# Shaping a minibinder against an Aeromonas helix-turn-helix protein

A tryptophan is the landmark of this site. It sits on a largely helical surface of the target, a helix-turn-helix domain-containing protein from Aeromonas, where isoleucines and alanines mix with charged side chains. The binder is a 94-residue helical miniprotein.

Target sequence: MDSKTLLAAYMRHKNFTQLKEVAEDLGFSEPYVSNLNSGKGQFTDELAIKLAKEVGIDPAEVIISLTAVRAKDPNVKAAWYDILKKYCAGTGAALAVACMMMGSLNSEPSATAHN

Starting binder: SEEEDKEIKKELKLLKDIKELDTNPKEVKKLIKKIIKYGLEDPLIVLAFYFVKKDPKKKKYEQKIIDAGISSKDKEEKYEKLVEILEKALEEEN

Computed backbone of the complex, before any changes:
């Protein structure tokens, strides 16, 4: 999972179709939300936990995922993804993580089926 | 830089220890002390969730970890709250 995926899950949860609705709802600038959607920006841990709770995604899965995304060193990034894989295997969230690692092409419905 | 390389090596060693961690309370305590010594917040949050998730008796601590994660922007205060929560959960290991 990355910030773009969490943003999309939040939009589905709120029935938002436009990024400006997210900006108005959360009190952000539209450029900030656009950067989250493009991958140029990342949620802070505080906001990621808050949004994860509201959407019903495991906050720990989100924090580990975003920490891996933010890591610059390739070995540190790989180590965080290994921790994420082990964490999700113990929680039953492994399918959502595998989907995100494969570019979200997996048929896992829980991350994308909020209607 | 050379200082960044040293920090990366410390983080990699710690992440390996977390990945290989079993649920033994003594090993969890050792890992907490190491995380505290290194001043690493993200591994502490992960360890807190990982430890409490597997035990239904400790599920009440999961919400406390979440609340500590969003309750303060002060890194030191958040860190202290997480340590306190983990120590209480370990004392209830029976």
């Amino acid at each position: 999972m990355d910030s773009k995926t969490l943003l999309a899950a939040y939009m589905r949860h709120k029935n938002f179709t436009q990024l400006k609705e997210v900006a108005e709802d959360l009190g952000f600038s539209e450029p900030y939300v656009s950067n989250l959607n493009s991958g140029k920006g990342q949620f802070t841990d505080e906001l990621a936990i808050k949004l994860a709770k509201e959407v019903g995604i495991d906050p720990a899965e989100v924090i580990i995922s975003l920490t891996a995304v933010r890591a610059k060193d390739p070995n540190v990034k790989a180590a965080w993804y290994d921790i994420l894989k082990k964490y999700c295997a113990g929680t039953g969230a492994a399918l959502a993580v595998a989907c995100m690692m494969m570019g979200s092409l997996n048929s896992e419905p829980s991350a994308t089926a909020h209607n | 830089s050379e200082e960044e390389d040293k920090e990366i090596k410390k983080e990699l060693k710690l992440l390996k220890d977390i990945k290989e961690l079993d649920t033994n309370p003594k090993e969890v305590k050792k890992l907490i002390k190491k995380i505290i010594k290194y001043g690493l917040e993200d591994p502490l949050i992960v360890l807190a969730f990982y430890f409490v998730k597997k035990d239904p008796k400790k599920k009440k601590y999961e919400q406390k970890i979440i609340d500590a994660g969003i309750s303060s922007k002060d890194k030191e205060e958040k860190y202290e709250k997480l340590v306190e929560i983990l120590e209480k959960a370990l004392e209830e290991e029976n």

All structures and binding outcomes here are computed predictions, with no measurement behind them.

In the starting model, binder helix 1 runs along the target from D73 to K86, passing that tryptophan, W80. Helix 3 also reaches W80, along with target P59, A60, I64, T67 and Y87, while helix 4 lies by target E46, I49 and K53. Every substitution is in the binder, and each mutant is built on and compared with the template, meaning the best design so far.

## 1. V46M

V46, on binder helix 3, rests against target I64 and W80. So, the V46M mutant versus the template: the mutant is predicted to bind more weakly. It has no reliable pose to inspect, but methionine is longer and more flexible than valine, and probably fits this space less well despite being hydrophobic.

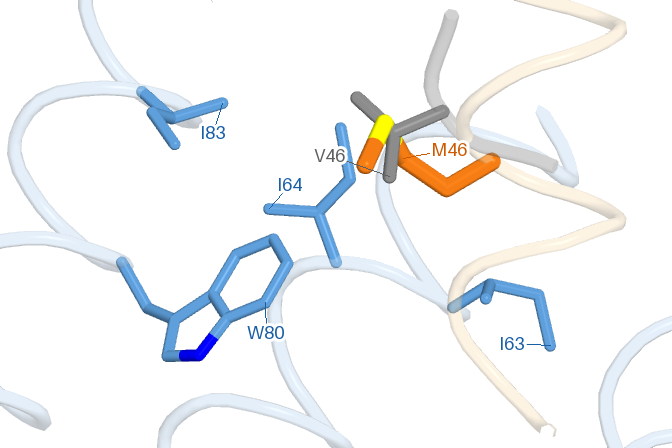
V46M beside target I63, I64, W80 and I83, with the old side chain in gray, the new one in orange and target residues in blue. The close-ups each come from a single predicted structure, whose polar contacts are dashed; some don't hold up in repeat predictions, and the text doesn't count them.

## 2. E11D, L21F and K53R

Binder E11, on helix 1, touches target V76 and hydrogen-bonds to W80. Loop residue L21 has no steady partner, and binder K53, on helix 3, forms a salt bridge with target D58. These substitutions, when placed in the template, shift predicted binding unfavorably. The pose is uncertain. A shorter aspartate might fall short of W80, but that effect cannot be separated from the other changes.

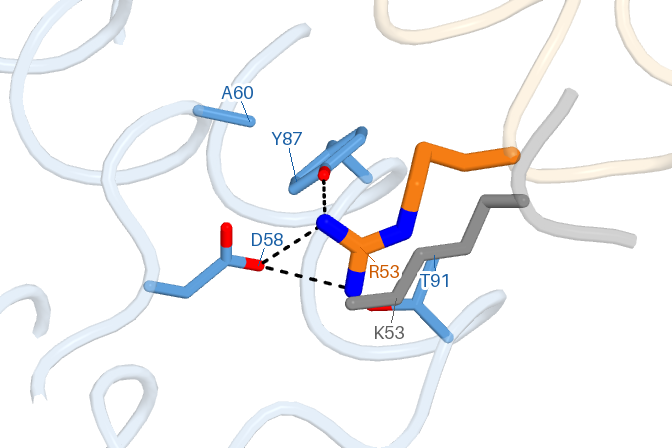
K53R with target D58, A60, Y87 and T91.

## 3. E20R, I45L and F49L

E20 on binder helix 1 only grazes target K86. On helix 3, I45 brushes target I63, and F49 lies against P59 and A60. The combination is likely a setback. No dependable complex emerges; loss of the broad aromatic ring is a reasonable suspect, since F49 is the most engaged of the residues replaced.

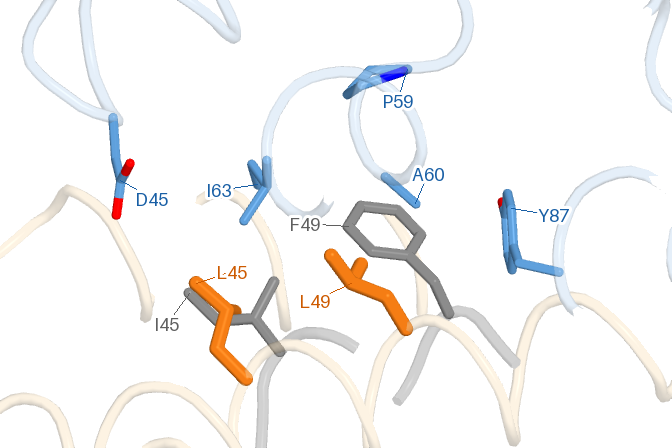
F49L and I45L with target D45, P59, A60, I63 and Y87.

## 4. D42W

Binder D42, on helix 3, contacts target T67 and sits close to another acid, target D45. In silico, the D42W mutant's affinity is on par with the template's. The tryptophan spreads over target D45, I63, T67 and R70, and the like-charge pairing disappears. The contacts do not explain why this brings no gain, and the template keeps D42.

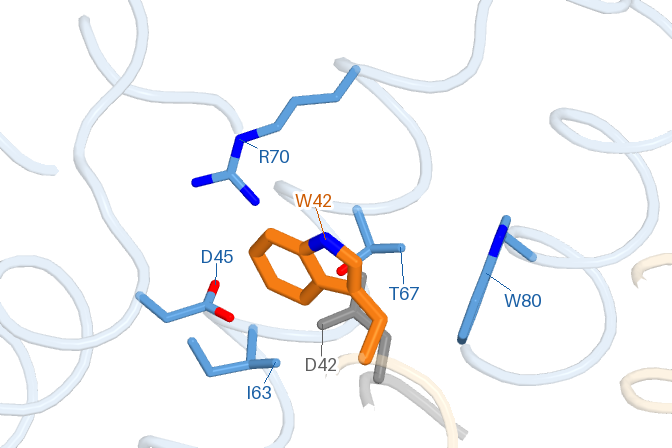
D42W among target D45, I63, T67, R70 and W80.

## 5. K19L, Y50K and K59E

K19 on binder helix 1 forms a salt bridge with target D82 and a backbone hydrogen bond with K86. Y50 on helix 3 leans on target Y87, while K59 on helix 4 makes no lasting contact. Against the target, this mutant is predicted to perform worse than the template. Its placement is unsure. Leucine cannot pair with D82 as lysine does, which may contribute.

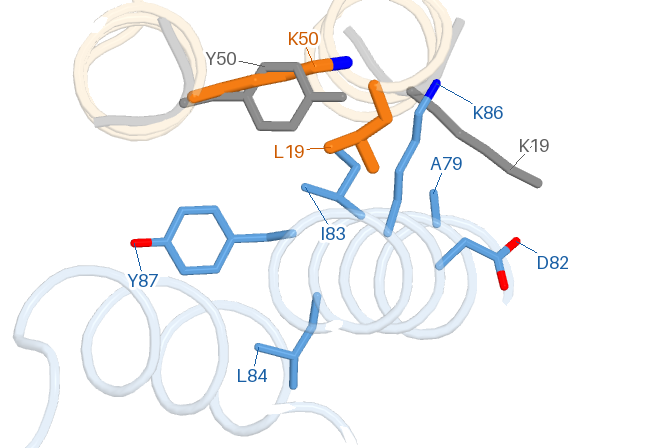
K19L and Y50K, overlaid on the earlier design's pose, near target D82, I83, K86 and Y87.

## 6. E11A, L15F and F49P

Binder E11 hydrogen-bonds to target W80, and L15, a turn along helix 1, meets target A79, W80 and I83. F49 on helix 3 covers target P59 and A60. Set against the template, this mutant is expected to bind more weakly. There is no trustworthy pose, and each change has a plausible cost: alanine gives up a hydrogen bond, phenylalanine adds bulk beside W80, and proline tends to break a helix.

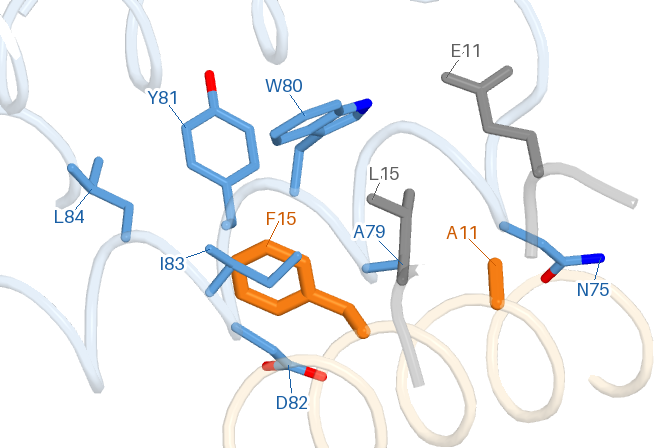
L15F and E11A, overlaid on the earlier design's pose, near target N75, A79, W80 and I83.

## 7. L15A

This time binder L15, with its contacts to target A79, W80 and I83, changes alone. Placed in the template, L15A shifts predicted binding favorably, and it is carried forward.

Alanine touches only W80, but its neighbors gain: binder E11 and I18 now pack against W80, and V46 reaches target T67. The salt bridge from binder K53 to target D58 is lost. The likely reading is that a small side chain lets helix 1 settle more closely around the tryptophan, which also fits the poorer result of the mutant containing L15F.

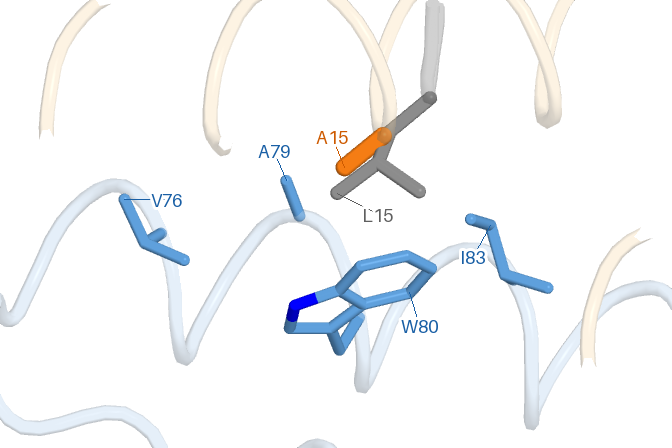
L15A with target V76, A79, W80 and I83.

## 8. E62D, D67S and K78E

On binder helix 4, E62 lies near the like-charged target D58, and D67 skims target K53. K78 on helix 5 just reaches target D45. Together these substitutions are likely a major setback. The binder cannot be placed with confidence. Putting an acid near D45 while removing one near target K53 could spoil the electrostatics, though such faint contacts hardly account for so large a loss.

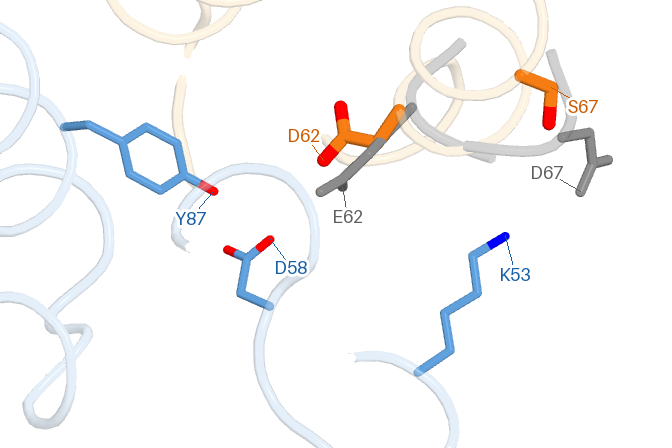
E62D and D67S with target K53, D58 and Y87.

## 9. V46K

In the current template, binder V46 nestles among target I64, T67 and W80. In silico, the V46K mutant's affinity declines sharply. No convincing pose is found, presumably because burying a long, charged side chain here is costly. Taken with V46M, this suggests a space suited to something compact and nonpolar.

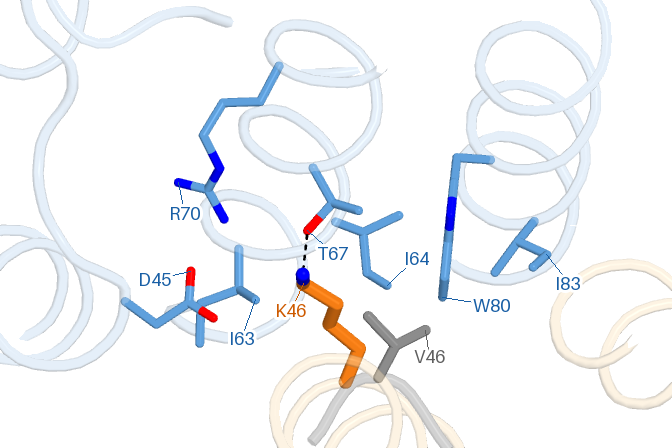
V46K with nearby target residues, including I64, T67 and W80.

## 10. D42L

Binder D42 still lies by target D45 and T67, and in this template it also forms a salt bridge with R70. Against the target, the D42L mutant is computed to perform far worse than the template. Its contacts cannot be read reliably. Losing the bridge without gaining another polar partner may matter. Tryptophan is tolerated here in mutant 4, but on a template lacking that bridge.

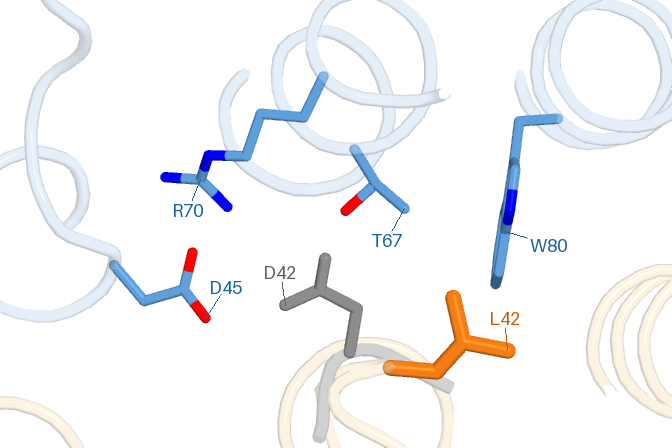
D42L with target D45, T67, R70 and W80.

## 11. E11A

Binder E11 now lies against both target V76 and W80, and keeps its hydrogen bond to the latter. So, E11A versus the template: the mutant is modelled as the weaker binder.

Alanine retains only V76. Binder K53 regains its bridge to target D58 but leaves G90, and binder K19 and Y50 stop packing against target K86. The glutamate probably helps position helix 1 by accepting a hydrogen bond from the indole, consistent with the earlier mutants that replace it.

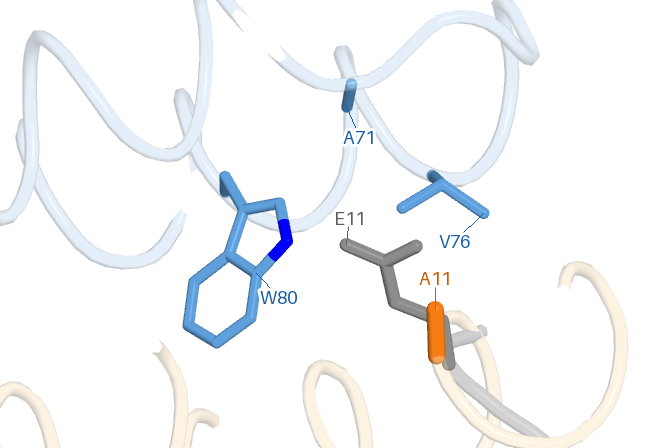
E11A with target A71, V76 and W80.

## 12. P43G

P43, early in binder helix 3, sits against target W80. P43G, when placed in the template, leaves predicted binding about where it was. Glycine has no stable contact, and binder D42 loses target T67 and R70, while binder L14 picks up W80. The gain may offset the losses. Proline stays in the template.

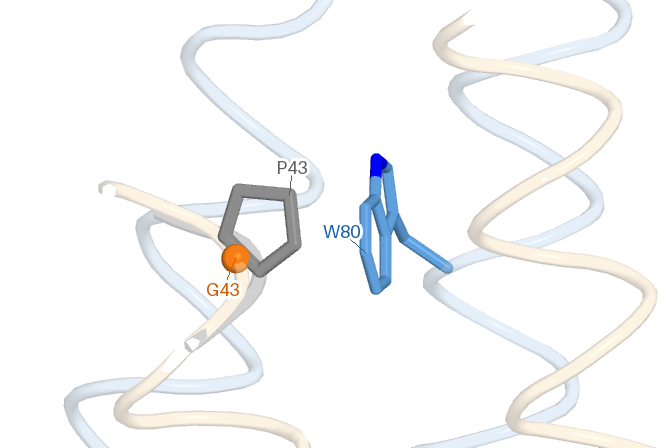
P43G beside target W80.

## 13. L12I

L12 on binder helix 1 contacts target N75 and V76. L12I is likely a step backward. Isoleucine keeps the same partners, yet farther off, binder Y50 loses target K86, binder K53 loses target G90 and T91, and binder K54 approaches the like-charged K86. Branching closer to the backbone may nudge the whole binder, so that a conservative change is felt at a distance.

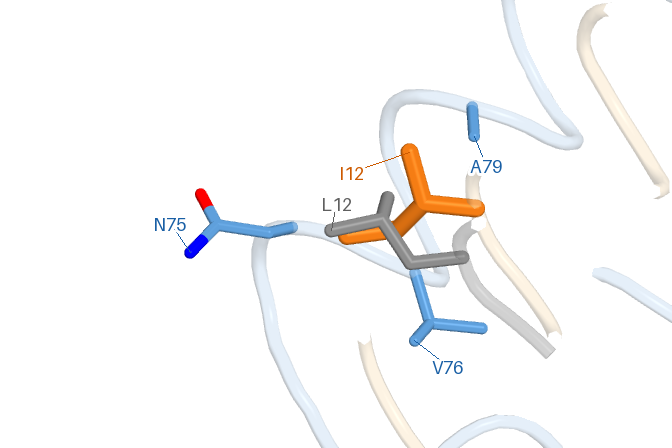
L12I with target N75, V76 and A79.

## 14. K19W

Binder K19 lies along target D82, I83 and K86, with a salt bridge to D82 and a backbone hydrogen bond to K86. The computed affinity of K19W falls below the template's. Tryptophan preserves the packing and the backbone bond, and binder K73 gains a contact with target E46, but the salt bridge is gone. That points to charge as the lysine's useful feature.

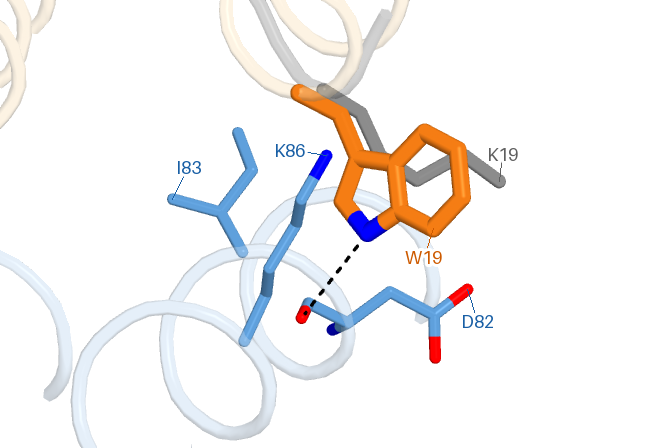
K19W with target D82, I83 and K86.

## 15. E11K, I18M and I45H

On binder helix 1, E11 engages target V76 and W80, and I18 touches W80 and I83. I45 on helix 3 makes only glancing contact with target D45, I49 and I63. Against the target, this mutant is predicted to fare much worse than the template. No pose is well supported. Lysine cannot accept the hydrogen bond from W80, making E11K a likely contributor, though the others may share the blame.

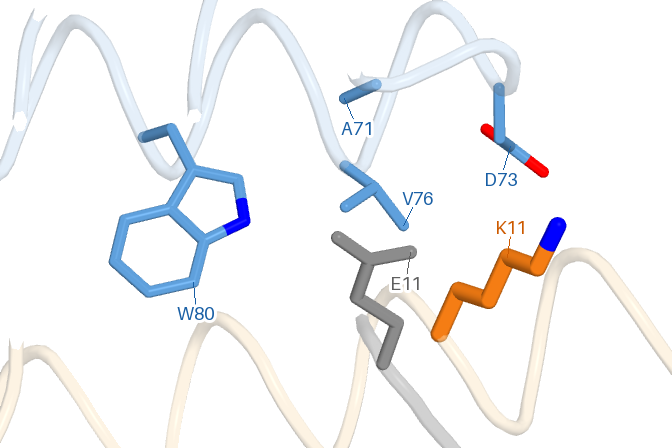
E11K with target A71, D73, V76 and W80.

## 16. G69I

G69, on binder helix 4, scarcely reaches target E46 and I49. So, G69I versus the template: the mutant is predicted to bind more tightly. Isoleucine packs against target D45, E46 and I49, apparently filling space that glycine leaves empty. Replacing glycine may also steady the helix. G69I joins L15A in the template.

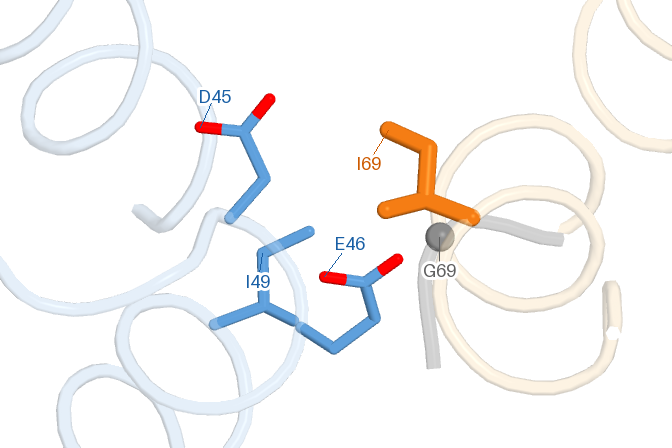
G69I with target D45, E46 and I49.

## 17. K19I, P43L and Y50M

Binder K19 pairs with target D82 and also contacts I83 and K86. On helix 3, P43 meets target W80 and Y50 meets Y87. Introduced into the template, these substitutions move modelled binding in an unfavorable direction.

The new L43 and M50 keep their predecessors' partners, but I19 holds only I83. Binder I18 loses W80, and D42 loses target T67 and R70. New packing from binder I45 to target I63 and a bridge from binder K78 to target D45 evidently do not compensate. Losing the D82 bridge fits the K19W result, although it is not isolated here.

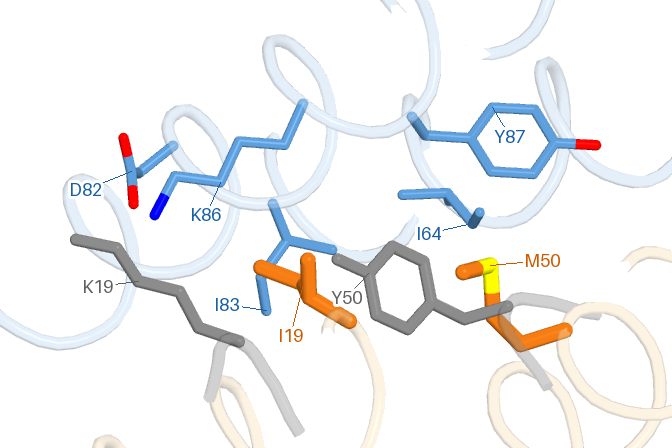
K19I and Y50M with target I64, D82, I83, K86 and Y87.

## 18. I8L, F49E and E62Q

I8 on binder helix 1 touches target D73, F49 on helix 3 now covers target A60 and I63, and E62 on helix 4 remains near target D58. This set is likely a severe setback. The complex is too uncertain to interpret, but F49E is the natural suspect, as it would put a carboxylate against a nonpolar patch.

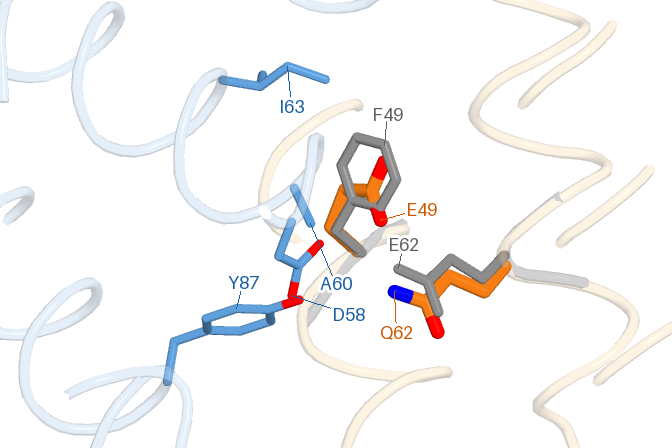
F49E and E62Q with target D58, A60, I63 and Y87.

## 19. D42R, I45Q and Y50K

These positions all lie on binder helix 3. D42 touches target T67 and bridges to R70, but sits near the acidic D45. Binder I45 brushes target D45 and I63, and Y50 rests on target Y87. In silico, the mutant's affinity improves over the template's, and all three substitutions are kept.

Binder R42 forms a salt bridge with target D45, and binder Q45 hydrogen-bonds to the same aspartate. R42 also packs against target R70 despite their shared charge. Binder K50 hardly reaches Y87, and K19 loses its backbone bond to target K86 and now sits near that residue's positive charge. Giving D45 complementary partners plausibly outweighs these costs, but no single substitution can be credited.

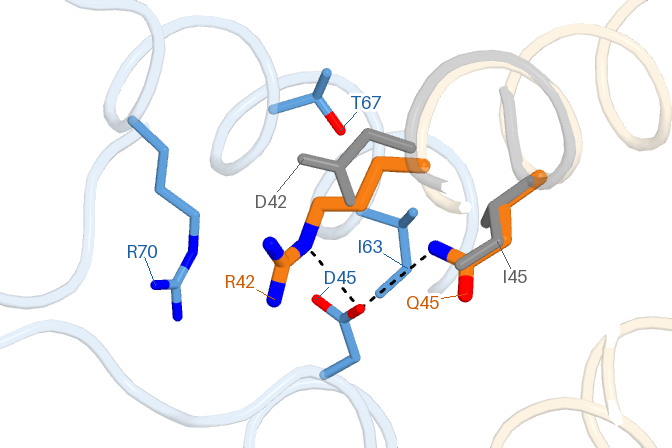
D42R and I45Q with target D45, I63, T67 and R70.

## The resulting design

Mutant 19 is the best design overall, carrying L15A, D42R, I45Q, Y50K and G69I. It is predicted to bind far better than the starting design, and its interface is modelled with confidence.

Final binder: SEEEDKEIKKELKLAKDIKELDTNPKEVKKLIKKIIKYGLERPLQVLAFKFVKKDPKKKKYEQKIIDAIISSKDKEEKYEKLVEILEKALEEEN

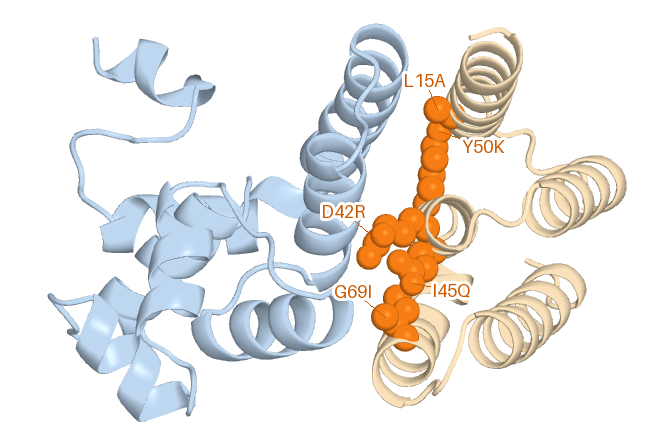
The whole final complex, with the target in pale blue, the binder in pale orange and side chains that differ from the start as orange spheres.

## What this target wants from a binder

The predictions favor a close fit around target W80. On the binder, that means glutamate at 11 to accept a hydrogen bond, a small residue such as alanine at 15, and compact, nonpolar valine at 46, with I18 packing alongside. Helix 1 also does best with leucine at 12 against target N75 and V76, and lysine at 19 to pair with target D82.

Across the site, the predictions favor isoleucine over glycine at binder 69, against target I49. They also favor a positive charge at binder 42 and a hydrogen-bond donor at binder 45, both facing target D45, though these are tested only together and with Y50K. Binder F49 looks worth keeping over target A60, I63 and Y87, on evidence from combined substitutions alone. Binder P43 and Y50 appear more negotiable.

The changes to avoid, by these predictions, are bulk at binder 15, length or charge at 46, isoleucine at 12, leucine at 42, and any that remove the polar interactions of E11 or K19.